# Mutating a minibinder against a Blackburnbacteria peptidase A2 domain protein

The target was a peptidase A2 domain-containing protein from Candidatus Blackburnbacteria; the sequence used may represent just one domain of it.

Target sequence: MNFPYLVLPGGSLTPRPLLPVTYKYKDYTTKDVLALVDSGADYSFASLRMALELGIKLKGKKQIPIRGFSGSVTECFPEQLFIRIAGREVLTTIYFGGPLTHEFIPIIGQETFFDKAKITFERYKQAFSVEWRNKPSKRK

Starting binder, 93 residues: MFEEKIEEAREIIKILHIQYNNDDYSEKEKKRAYKLLKGLRKFLDEVEKDGSKEKLEEVWKFLYFIYIFGDFDDDDEYKSDVAPYKFIQEYFR

Predicted structure:
């Protein structure tokens, strides 16, 4: 599957490898949300605003400190949920943290998506592709 | 920016109201949440008229606190002397 690089409205003019992703938690599914495909991220991240909209309750949940590139630490709440990305539904762990606003776009990192697909970035064409490994479903 | 952040805060208050008016909360918790969120919405209306960015920042910190801790059984934590909610505390008395 081939995808164009996209520019986020109201932000940087740099085109980026963004995919429409839906996030499913219990009976709620988000609209398509543009997420950054980021090979430099160990994990997938989303805003606390998304956690709120999904109905995820954080009271009493364990926080995990995540160190960013600048050395700053963000307390995050990991949660397993299904995402729909590049035409497939995948069980993945999302680390929810950061602001309670829409300013923070989600990140799709190494753990899980990159284990399941060959991703080819062609920045000079402003395009990238996703080829699934044809791995058996892990649905339980 | 200010107006956008005001409107976004209103949206978050609505979501929290729905979330707490559902499922696993006791009737006491629901009533406390409703009272608190309704009061916060009224305060936000005053902040919009006032144009105070400082008060708006306090509303955002308070919304973060409400979501992260969700502790409507103990009203006193947000009233603490060390809590960064001086304008909200004054408004709620």
């Amino acid at each position: 599957m081939n995808f164009p690089y996209l520019v986020l409205p109201g932000g940087s003019l740099t085109p980026r490898p963004l995919l429409p992703v839906t996030y499913k938690y219990k009976d709620y599914t988000t609209k398509d949300v543009l997420a950054l495909v980021d090979s430099g991220a160990d994990y997938s991240f989303a805003s606390l605003r998304m956690a709120l909209e999904l109905g995820i309750k954080l009271k009493g949940k364990k926080q995990i400190p995540i160190r960013g590139f600048s050395g700053s630490v963000t307390e995050c709440f990991p949660e397993q949920l299904f995402i729909r990305i590049a035409g497939r539904e995948v069980l993945t762990t999302i680390y929810f943290g950061g602001p309670l606003t829409h300013e923070f776009i989600p990140i799709i990192g190494q753990e899980t998506f990159f284990d399941k697909a060959k991703i080819t970035f062609e920045r000079y064409k402003q395009a990238f592709s996703v080829e699934w490994r044809n791995k058996p479903s892990k649905r339980k | 920016m200010f107006e956008e952040k005001i409107e976004e805060a209103r949206e978050i208050i609505k979501i929290l109201h729905i979330q707490y008016n559902n499922d696993d909360y006791s009737e006491k918790e629901k009533k406390r949440a409703y009272k608190l969120l309704k009061g916060l919405r009224k305060f936000l209306d005053e902040v919009e008229k006032d144009g105070s960015k400082e008060k708006l920042e306090e509303v955002w910190k308070f919304l973060y606190f409400i979501y992260i801790f969700g502790d409507f059984d103990d009203d006193d934590e947000y009233k603490s002397d060390v809590a960064p909610y001086k304008f909200i505390q004054e408004y709620f008395r």

The site centered on a helical stretch of the target carrying L48, R49, A51 and L52. Around it lay the loop from G55 to K59, the strand residue F77 and a second loop bearing P99, L100 and T101. The binder met this mixture of hydrophobic and basic side chains mainly with its first and third helices.

All structures and outcomes here were computed, with each effect inferred by comparing predicted interfaces, and nothing was measured. Every mutant was made from the best design so far, the incumbent, and judged against it. Mutations always refer to the binder.

## 1. E11→W

In the starting design, E11 on the binder's first helix formed a salt bridge with the target's R49. With tryptophan there, the mutant was predicted to bind much worse. No reliable pose emerged, so the new ring could not be assigned contacts. Losing the negative charge beside the arginine was a plausible cause, perhaps compounded by the bulk of the indole.

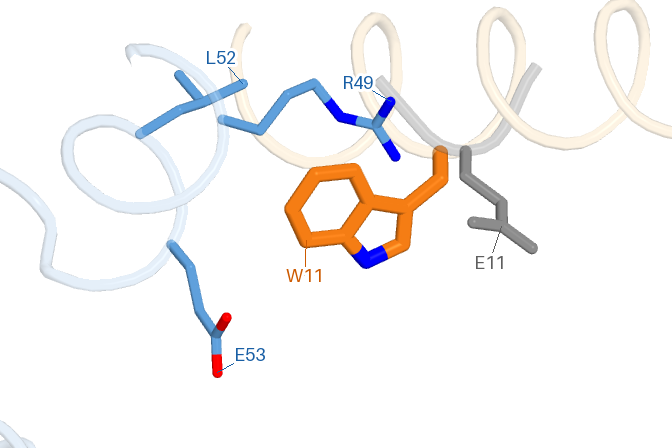
E11→W near target R49, L52 and E53, with the old side chain in gray, the new one in orange and target residues in blue. Only one of the repeated predictions is pictured each time, with dashes for its possible hydrogen bonds; some don't hold up in repeat predictions, and the text doesn't count them.

## 2. E8→T

One helical turn away, the binder's E8 also paired with target R49. Replacing it with threonine made the predicted binding far worse. T8 only grazed the arginine, and a separate salt bridge between binder D24 and target K57 disappeared. Threonine is short and neutral, so it probably lacked both the reach and the charge to hold R49.

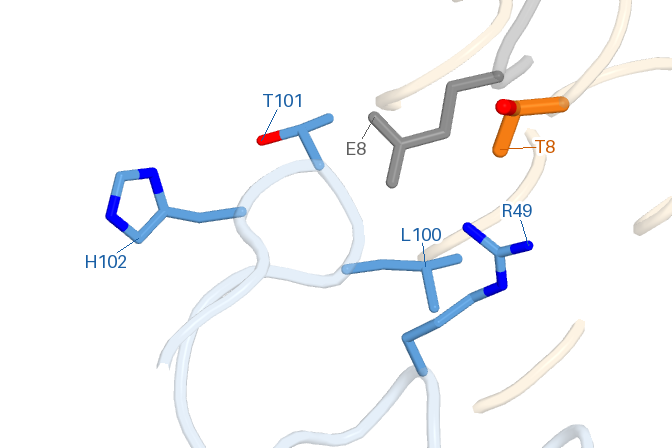
E8→T with target R49, L100, T101 and H102.

## 3. L63→Q

L63, on the binder's third helix, made only glancing contact with target L100. Even so, the glutamine mutant was predicted to bind much worse, and the model could not place it with confidence. So slight a contact did not explain the loss. The leucine may instead have supported the binder's own hydrophobic packing, a job that a polar amide does poorly.

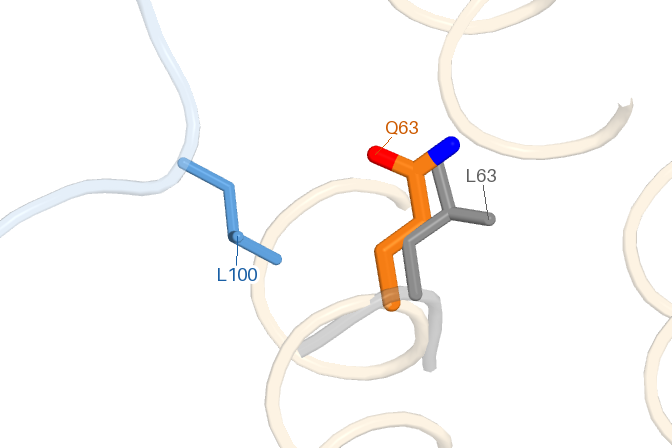
L63→Q beside target L100.

## 4. E11→F

This mutant exchanged the binder's E11, with its salt bridge to target R49, for phenylalanine. It was predicted to bind worse, though the loss was smaller than with tryptophan. The ring lay against target R49 and E53, and binder Q19 gained a hydrogen bond to the backbone of target I56. These contacts apparently did not repay the loss of the ion pair, which both aromatic substitutions had removed.

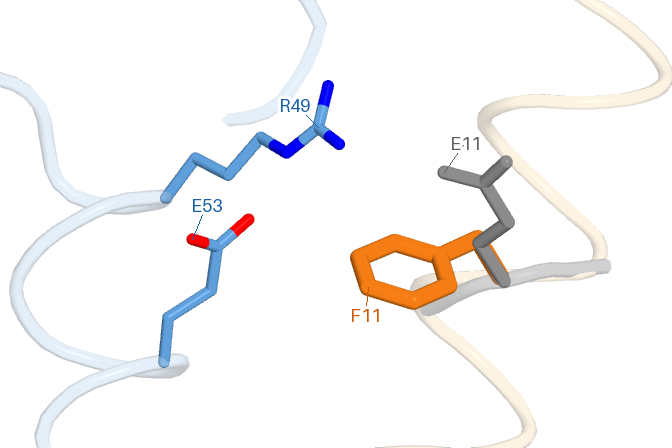
E11→F with target R49 and E53.

## 5. E8→F

Phenylalanine was next placed at binder position 8, where glutamate had paired with target R49. Predicted binding was far worse, and the complex had no dependable arrangement. A small polar residue and a large aromatic one had now both fared badly here, which pointed to the missing carboxylate as the common cause.

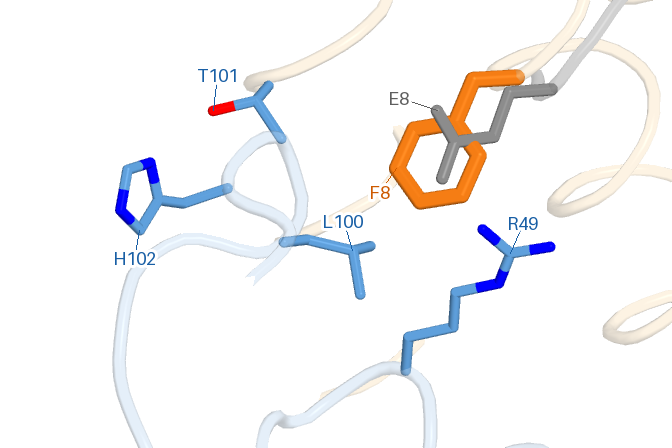
E8→F with target R49, L100, T101 and H102.

## 6. L63→R

The binder's L63, which just brushed target L100, became arginine. The prediction was for much worse binding, with no trustworthy pose to inspect. If this leucine was partly buried within the binder, a charged group would have been costly to accommodate in its place.

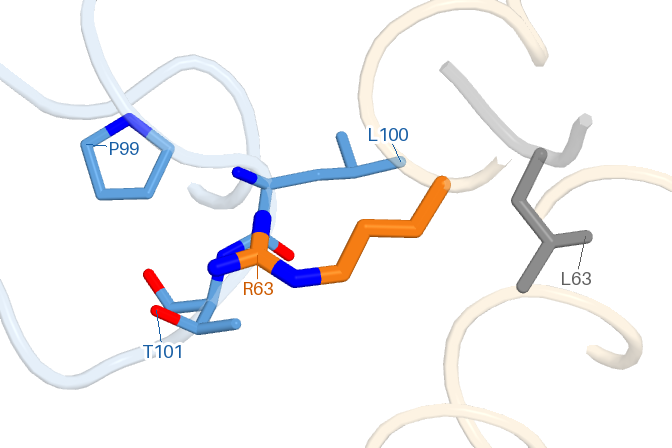
L63→R, overlaid on the earlier design's pose, with target P99, L100 and T101.

## 7. L63→N

Asparagine, close to leucine in size but polar, replaced the same binder residue at the fringe of target L100. This mutant too was predicted to bind far worse and could not be positioned reliably. Three polar replacements of different lengths had behaved alike, suggesting that position 63 needed hydrophobic character, perhaps to brace the binding helices. The starting design remained the incumbent.

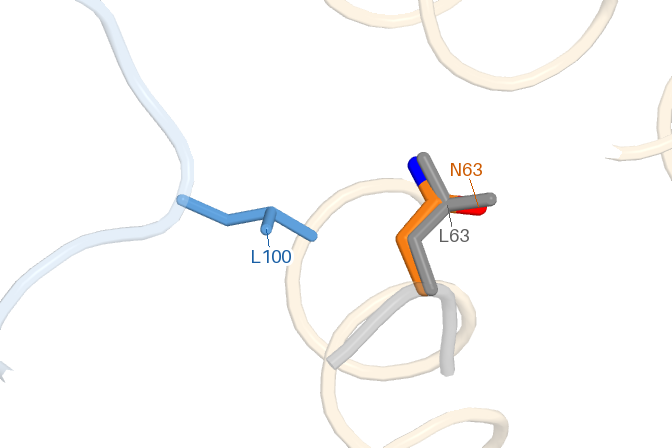
L63→N, overlaid on the earlier design's pose, beside target L100.

## 8. L16→I

L16 on the binder's first helix rested against target L52. Changing it to isoleucine left predicted binding about the same, and the incumbent kept its leucine. I16, which branches closer to the backbone, scarcely reached L52. That contact seemed to be a minor one, possibly because binder I12, I15 and Y67 also covered the same target leucine.

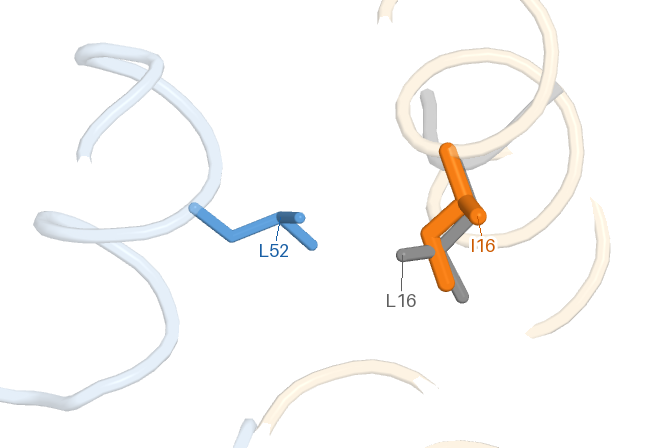
L16→I beside target L52.

## 9. Y64→E

Y64 on the binder's third helix lay against target L48. The glutamate mutant was predicted to bind better and became the incumbent. E64 packed against target L100 and hydrogen-bonded to its backbone. Elsewhere, binder W60 came into contact with target R49, binder K5 sat close to that similarly charged arginine, and binder Y25 lost its contact with target K57.

The likely benefit was the new hydrogen bond. A carboxylate can accept one from an exposed backbone amide in a loop, while the methylenes behind it still pack against a leucine.

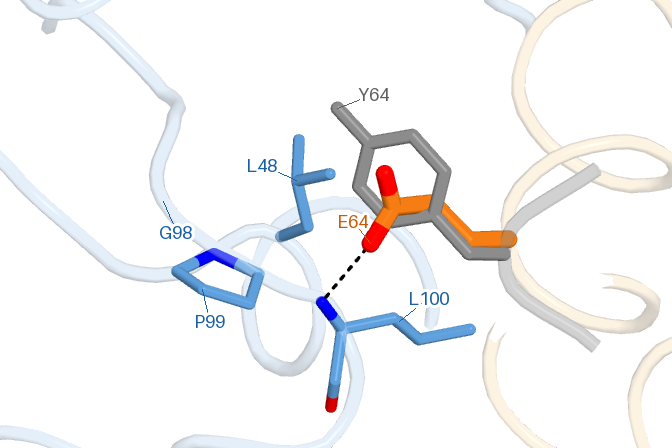
Y64→E with target L48, G98, P99 and L100.

## 10. I15→L

With E64 in place, the binder's I15, which contacted target L52 from the first helix, was changed to leucine. Better binding was predicted, and this double mutant took over as the incumbent. L15 still packed against L52. Binder Q19 gained a hydrogen bond to the backbone of target I56 and binder Y67 reached target L48, while W60 lost its contact with target R49.

Since the mutated residue kept the same partner, the cause was not obvious. Leucine suits a helix better than isoleucine does, and its shape may have let the neighboring residues settle more snugly.

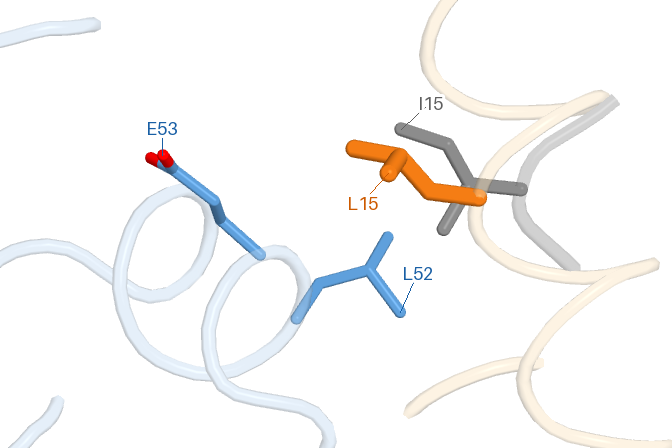
I15→L with target L52 and E53.

## 11. W60→L

The binder's W60, on the third helix, covered target L100 and T101. Leucine in its place was predicted to bind worse than the incumbent. L60 retained only T101, although binder Y67 picked up contact with L100. Binder K5 was no longer close to target R49 and lost a hydrogen bond that it had made to the T101 backbone in the incumbent. The broad indole probably spanned this loop in a way the smaller side chain could not.

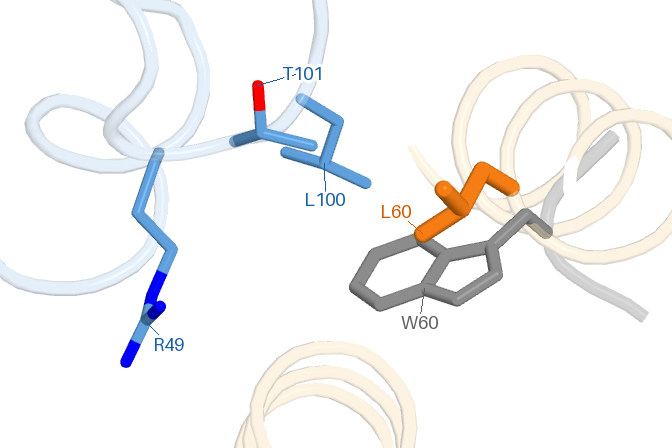
W60→L with target R49, L100 and T101.

## 12. I12→K

I12 on the binder's first helix nestled among target R49, L52 and L100. Mutation to lysine gave worse predicted binding. K12 still touched R49 and L52 but not L100. The hydrogen bond from binder K5 to target T101 went, as did the contact between binder Y67 and target L48, and binder E8 ended up near the like charge of target E103. New contacts from binder Q19 to the target's G55 backbone and from W60 to R49 evidently did not compensate. A long, positive side chain beside R49 may have unsettled the interface.

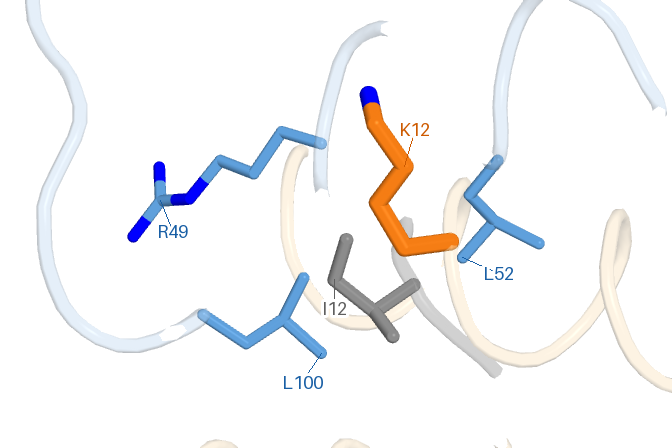
I12→K with target R49, L52 and L100.

## 13. Y67→I

Y67 on the binder's third helix packed against target L48, A51, L52 and L58 and hydrogen-bonded to the backbone at A51, L52 and I56. The isoleucine mutant was predicted to bind much worse. I67 touched just L52 and L100, while binder I68 gained a main-chain hydrogen bond with target K59.

Tyrosine seemed well matched to this spot, with a ring to fill the hydrophobic hollow and a hydroxyl to meet the backbone where the target's helix gave way to a loop. Isoleucine removed both features, so their contributions could not be separated.

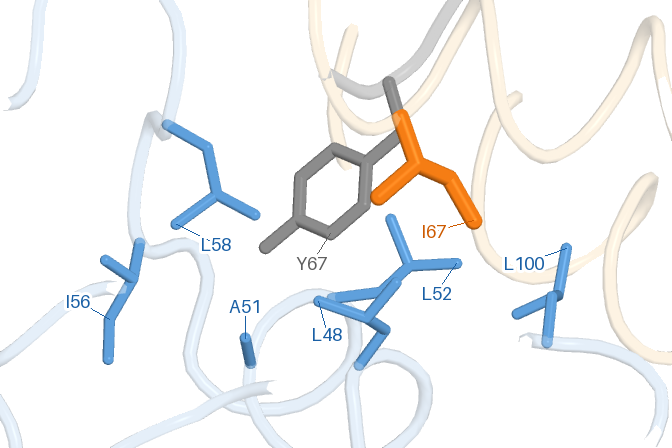
Y67→I with target L48, A51, L52, I56, L58 and L100.

## 14. E64→M

Methionine replaced the binder's E64, which had packed against target L100 and hydrogen-bonded to its backbone. The result was a mutant predicted to bind worse. M64 spread across target L48, P99 and L100, and binder Y67 also reached L100, but the backbone hydrogen bond was gone. So were the bond from binder K5 to target T101 and the contact between binder I12 and target L52. Wider hydrophobic coverage appeared to be a poor trade for the polar anchor.

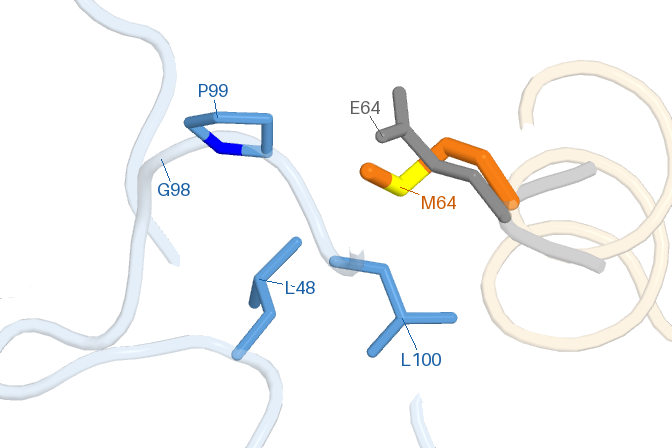
E64→M with target L48, G98, P99 and L100.

## 15. I12→S

The binder's I12, in contact with target R49, L52 and L100, was cut down to serine. Predicted binding was essentially unchanged, and the incumbent stayed. S12 hardly touched R49 and L52, and binder Y67 lost target L48. Meanwhile, binder D24 gained a hydrogen bond through the backbone to target K57, and binder W60 met target R49. Isoleucine's packing therefore looked dispensable, and the earlier penalty for lysine more likely came from its charge or length.

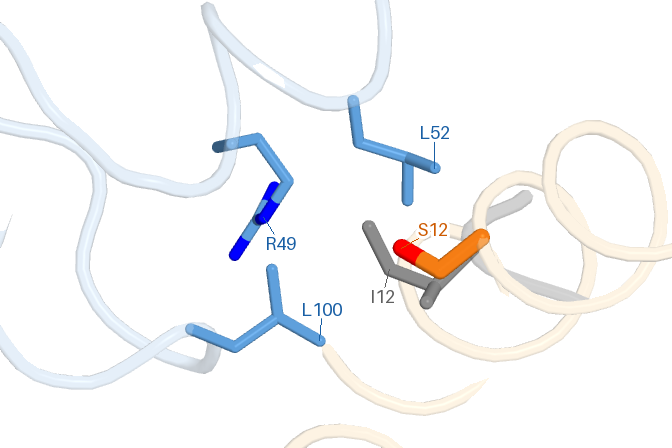
I12→S with target R49, L52 and L100.

## 16. E64→L

Leucine was substituted for the binder's E64, the residue that both touched target L100 and bonded to its backbone. It was predicted to bind worse. L64 kept the packing against L100, joined by binder Y67, but could not make the hydrogen bond, and binder K5 again lost its bond to target T101. Glutamate had now outperformed tyrosine, methionine and leucine in the predictions, consistent with a preference for a well-placed carboxylate at this loop.

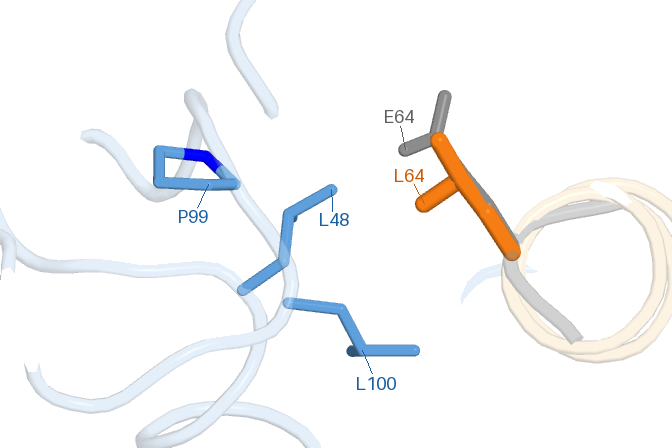
E64→L with target L48, P99 and L100.

## The best design and what the target favors

The best design carried Y64→E and I15→L. It was predicted to bind far better than the starting design, and its interface was modelled with confidence.

Final binder: MFEEKIEEAREIIKLLHIQYNNDDYSEKEKKRAYKLLKGLRKFLDEVEKDGSKEKLEEVWKFLEFIYIFGDFDDDDEYKSDVAPYKFIQEYFR

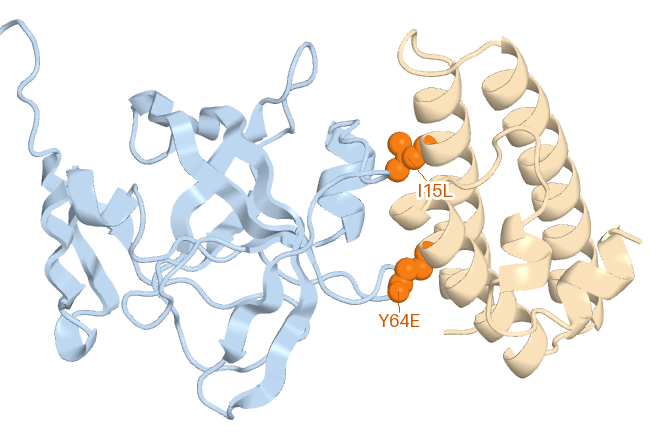
The final complex, with the target in pale blue, the binder in pale orange and the side chains that differ from the start as orange spheres.

The predictions favored a hydrophobic center held by a few well-placed polar groups. On the binder's third helix, that meant tyrosine at 67 against the target's helix and the loop following it, broad tryptophan at 60 over target L100 and T101, and glutamate at 64 reaching the L100 backbone. Position 63 favored leucine despite hardly meeting the target.

On the first helix, the predictions favored acidic residues facing target R49. Glutamate was preferred at binder positions 8 and 11 when tested in the starting design, although only E8 showed the salt bridge in the final model. Beside target L52, leucine was favored over isoleucine at binder position 15, while position 16 accepted either and position 12 tolerated even serine.

The changes to avoid, by these predictions, were neutralizing binder E8 or E11, putting lysine at 12, making 63 polar, shrinking the aromatics at 60 and 67, and trading the carboxylate at 64 for a hydrophobic side chain.